# Fitting an antibody Fv to the surface of MJ1316

This site on UPF0248 protein MJ1316, from Methanocaldococcus jannaschii, poses a problem of mixed chemistry. Aromatic and aliphatic side chains lie among charged groups and exposed loop backbone, so a binder must cover nonpolar surface without depriving polar groups of partners.

Target: MGIFMLKEILNKIFWHPDYKREDFEVVILHRGAEENKKAISLDDVELKGNYLIYFDTYIPLHRILEIRNKKTGEILYKKK

Starting Fv: VH: QVQLVQSGAEVKKPGSSVKVSCKASGGTLVIPYFNWVRQAPGQGLEWMGGINLALGKANYAQKFQGRVTITADKSTSTAYMELSSLRSEDTAVYYCARLPMLVINEEDAKSVWGQGTTVTVSS VL: QSVLTQPPSASGTPGQRVTISCSGSSSFIRSNNINWYQQLPGTAPKLLIYDNNERPSGVPDRFSGSKSGTSASLAISGLQSEDEADYYCAALDSSLRAYVFGGGIKLTVL

All structures and binding outcomes here were predicted by a model, and none was measured in an assay. Binder residues are marked HC (heavy chain) or LC (light chain), and unmarked residues belong to the target. Numbering runs sequentially along each chain.

In the starting model, HC L102 lay against H30, K38, Y54, T57 and I59, while both chains surrounded F55. HC K57 and LC R97 formed salt bridges with E46 and D44, respectively.

## 1. HC N52H + LC N33G

This variant was superior to the start by the score and became the running best. In CDR-H2, HC N52 had hydrogen-bonded to the F55 backbone, whereas histidine rested against I53 and Y58 and hydrogen-bonded to Y58. In CDR-L1, glycine gave up bonds to H30 and the R31 backbone, but new ones joined the HC V103 backbone to H30 and the LC S31 backbone to K38. Removing a side chain may have let the loops settle, though either substitution could explain the gain.

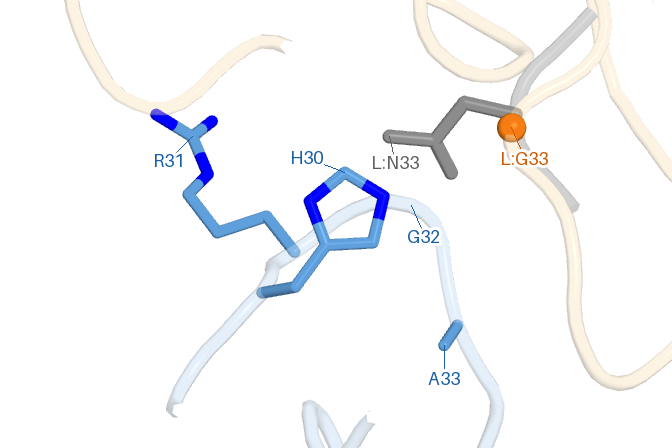
LC N33G is shown near target H30, R31 and G32, with the old side chain gray, the new residue orange and target residues blue. Here and below, any dashes link polar atoms that lie close in one sampled model; some don't hold up in repeat predictions, and the text doesn't count them.

## 2. HC P32R + HC I104T

The pair was predicted to be harmless but no better, and was not kept. Arginine added a salt bridge to D56 and packing on Y58, both of which proline had only grazed. Threonine kept isoleucine's contact with R63 but lost T57 and I59. A gain in one loop may have offset a loss in the other.

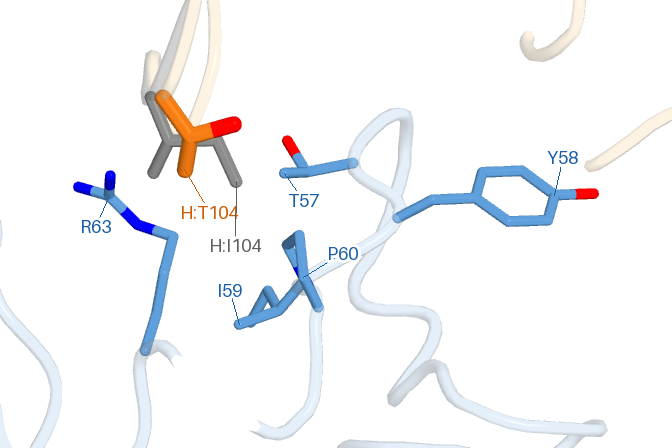
HC I104T is shown near target T57, I59 and R63.

## 3. HC P32R + HC A54I

These substitutions were computed to be slightly favorable and were carried forward. HC R32 lay against Y58, this time without the salt bridge. HC A54 had brushed Y58, while isoleucine found no lasting partner. Arginine's longer reach to the aromatic ring is a plausible cause, but it was not tested alone.

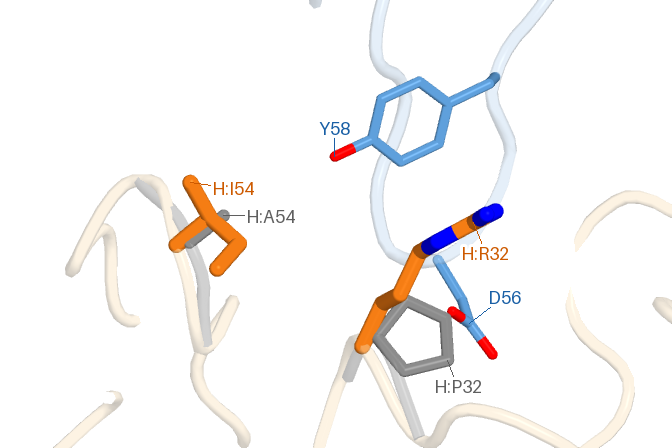
HC P32R + HC A54I is shown with target D56 and Y58.

## 4. LC S31R + LC G33D

This combination was predicted to impair binding and was dropped. LC R31 lost the backbone hydrogen bond that serine had made to K38. Aspartate engaged H30 and formed a salt bridge with K38, but glycine's backbone bond to G32 disappeared, as did that between LC R30 and E34. The new charge pair apparently could not make up for a poorer backbone fit.

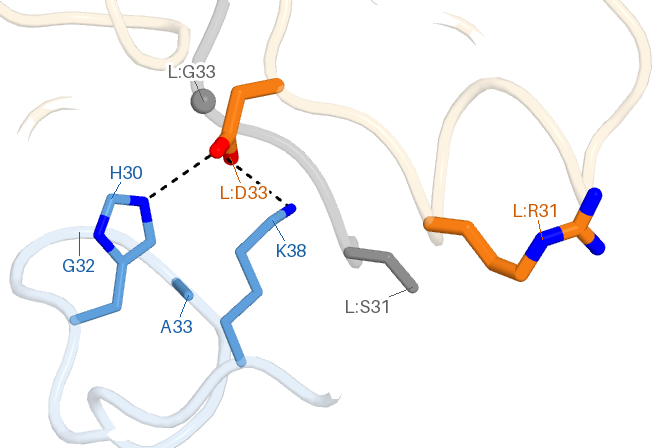
LC S31R + LC G33D is shown with target H30, G32 and K38.

## 5. LC S94K

Lysine was predicted to be harmful, leaving the running best unchanged. The CDR-L3 serine had made only glancing contact with K38, D44 and Y54. Its replacement pressed against K38, probably bringing positive charges too close. Farther away, HC H52 lost its hold on Y58.

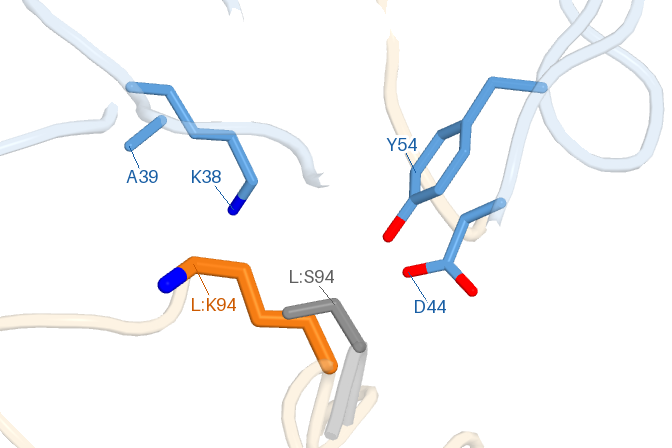
LC S94K is shown near target K38, D44 and Y54.

## 6. HC R32N + HC L102H

The variant was inferior by the score and was set aside. Asparagine exchanged arginine's packing on Y58 for a backbone bond to D56. Histidine preserved most of leucine's contacts but lost K38, and its polar ring may suit this largely nonpolar patch less well. The two effects could not be separated.

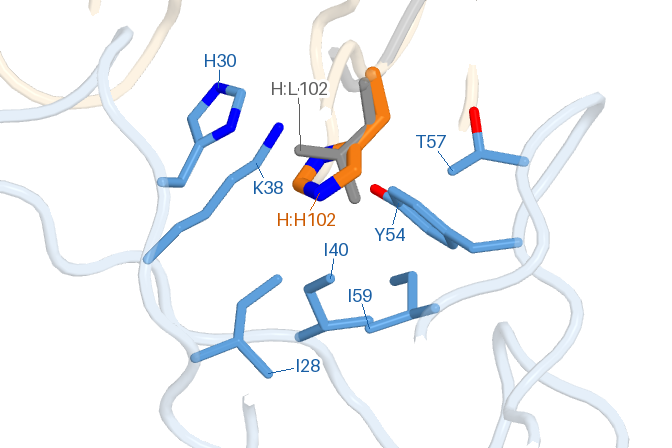
HC L102H is shown among target H30, K38, Y54, T57 and I59.

## 7. HC I104N + LC G33N

Together, the asparagines were computed to be unfavorable, and neither was retained. HC N104 hydrogen-bonded to R63 and the Y58 backbone but lost isoleucine's contact with I59. LC N33 bonded to H30 and the backbones of R31 and A33, replacing glycine's bond to G32. Added hydrogen bonds need not help, because polar groups must shed water to make them.

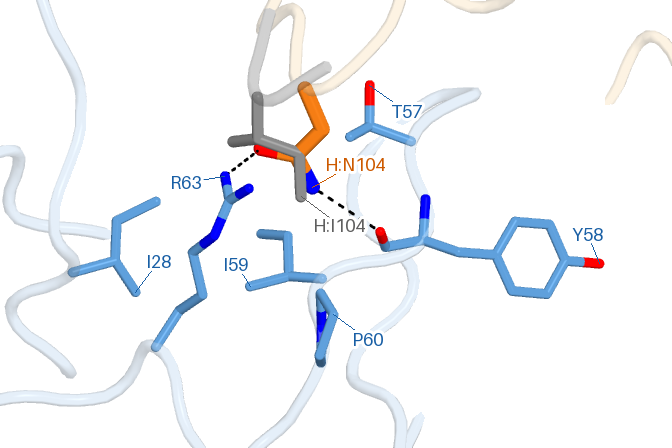
HC I104N is shown with target T57, Y58, I59 and R63.

## 8. HC M101Y

Tyrosine was predicted to impair binding, so methionine stayed. Both side chains lay against F55, leaving no local explanation. Elsewhere, HC H52 parted from Y58 and HC K57 lost its salt bridge to E46, suggesting that the rigid ring shifted the heavy chain's fit.

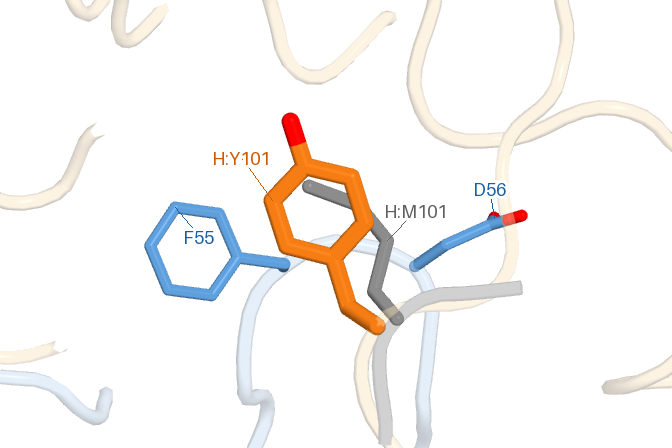
HC M101Y is shown beside target F55 and D56.

## 9. HC V103T + LC S94F

By the score, this variant was inferior and went no further. Threonine, like valine, only skimmed H30. Phenylalanine made fuller contact than serine, covering K38, I40 and Y54, but HC L102 lost K38 and HC I104 lost I59 and R63. The added bulk may have disturbed CDR-H3.

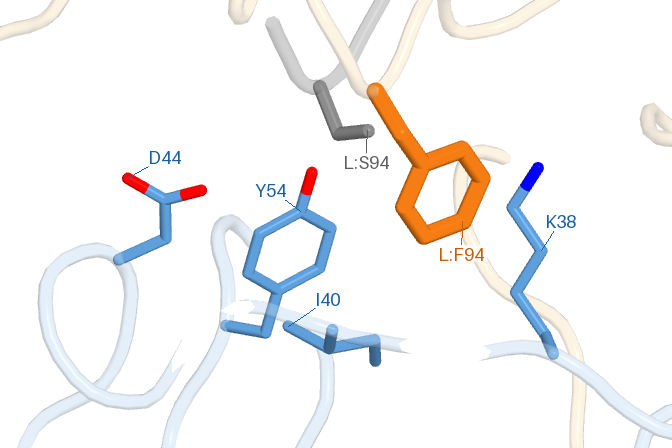
LC S94F is shown with target K38, I40 and Y54.

## 10. HC K57N + LC R97I

These substitutions were predicted to be harmful and were discarded. Asparagine made no stable contact where lysine had paired with E46. Isoleucine touched D44 and F55 but could not replace arginine's salt bridges to D43 and D44. Removing positive charge opposite these acids was the likely cost.

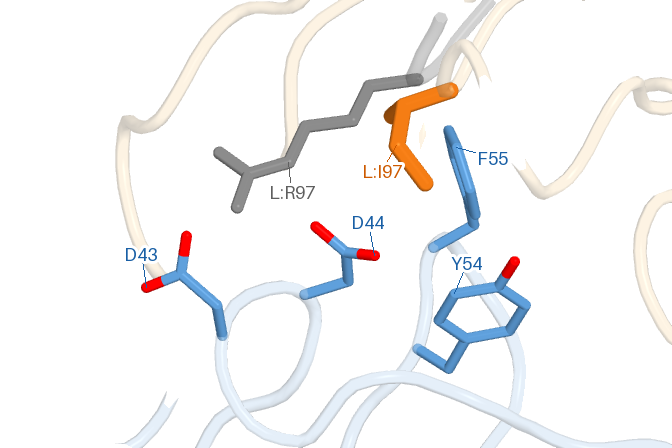
LC R97I is shown near target D43, D44 and F55.

## 11. HC H52N + HC I104L

The result was computed to be slightly unfavorable, and the running best stood. Leucine reached T57, I59 and R63, as isoleucine had. Asparagine returned to the F55 backbone, giving up histidine's contacts with I53 and Y58, which seems the likelier source of the small decline.

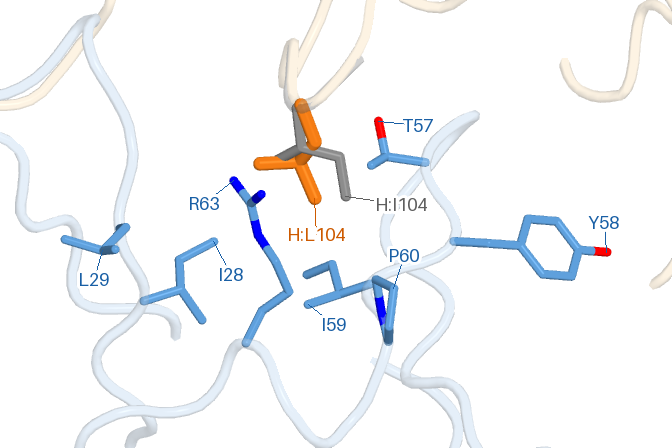
HC I104L is shown with target T57, I59 and R63.

## 12. HC L102D + LC N32Q

This pair was predicted to impair binding severely and was rejected. Glutamine preserved asparagine's hydrogen bond to K38. Aspartate gained a salt bridge to K38 and a hydrogen bond to H30, but lost leucine's packing against T57 and I59. Burying a carboxylate there probably cost much more than those bonds returned.

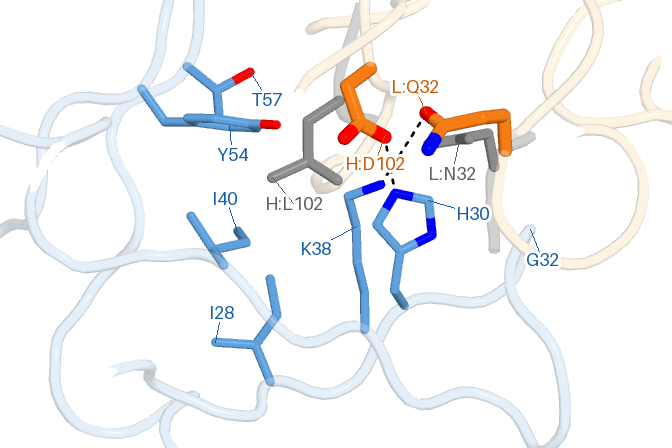
HC L102D + LC N32Q is shown with target H30, K38, Y54 and T57.

## 13. HC L55Y + LC R97H

The combination was computed to be unfavorable and was not adopted. Tyrosine touched E46 and I53, as leucine had, although neighboring CDR-H2 contacts with Y58 and E46 were lost. Histidine offered D44 a hydrogen bond in place of arginine's salt bridges to D43 and D44. Shorter and usually neutral, it may be a poorer partner for that acidic pair.

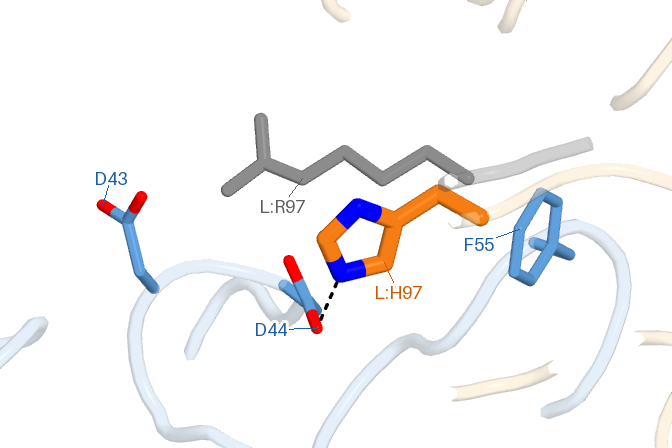
LC R97H is shown beside target D43, D44 and F55.

## 14. HC R32P + HC H52N

Restoring these starting residues gave a variant far inferior by the score, so the running best held. Proline scarcely reached Y58, and asparagine bonded to the F55 backbone instead of engaging I53 and Y58. The decline exceeded that in variant 11, suggesting that losing both partners of Y58 was especially costly.

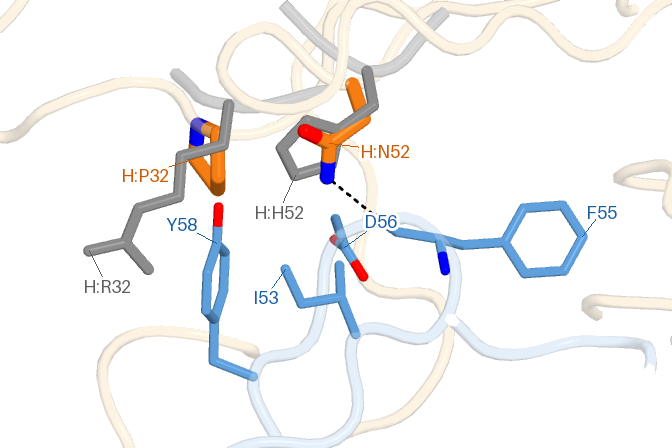
HC R32P + HC H52N is shown with target I53, F55, D56 and Y58.

## 15. LC S94D

Aspartate was predicted to be slightly helpful and joined the running best. Where serine had made only faint contact, it formed a salt bridge with K38 and a hydrogen bond with Y54. Alongside the unfavorable lysine and the phenylalanine-containing variant, this suggests that complementary charge mattered more here than bulk.

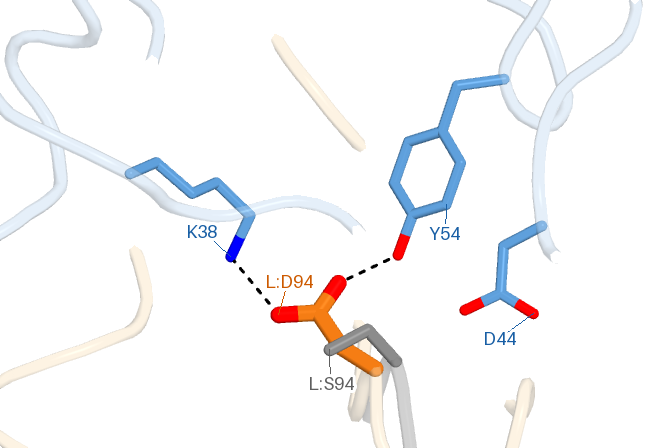
LC S94D is shown near target K38, D44 and Y54.

## The resulting design

The overall best carried HC P32R + HC N52H + HC A54I + LC N33G + LC S94D. It was far superior to the start by the score, and its interface was predicted with confidence.

Final Fv: VH: QVQLVQSGAEVKKPGSSVKVSCKASGGTLVIRYFNWVRQAPGQGLEWMGGIHLILGKANYAQKFQGRVTITADKSTSTAYMELSSLRSEDTAVYYCARLPMLVINEEDAKSVWGQGTTVTVSS VL: QSVLTQPPSASGTPGQRVTISCSGSSSFIRSNGINWYQQLPGTAPKLLIYDNNERPSGVPDRFSGSKSGTSASLAISGLQSEDEADYYCAALDDSLRAYVFGGGIKLTVL

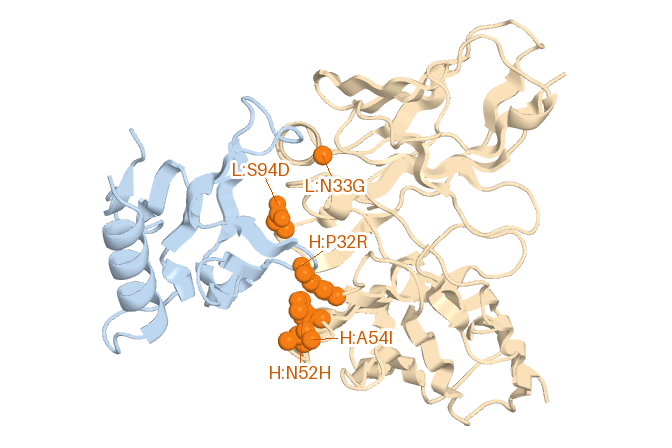
The whole final complex is shown with the target pale blue, the binder pale orange and side chains that differ from the start as orange spheres.

## What this target wants from a binder

The predictions favor a nonpolar CDR-H3, with HC M101 against F55, HC L102 among H30, Y54, T57 and I59, and an aliphatic residue such as HC I104 beside T57 and R63. They also favor side chains that reach Y58, as HC R32 and HC H52 did. The histidine's hydrogen bond to Y58 vanished in most of the inferior variants.

On the light chain, they favor complementary charges, with LC D94 facing K38 and LC R97 facing D43 and D44, and a minimal residue, LC G33, beside the loop around G32.

They disfavor polar or charged replacements for HC L102, tyrosine in place of HC M101, a positive or bulky residue at LC position 94, larger polar residues at LC position 33, and loss of the LC R97 charge. Only HC M101Y, LC S94K and LC S94D were tested alone, so the other preferences remain inferences from paired substitutions.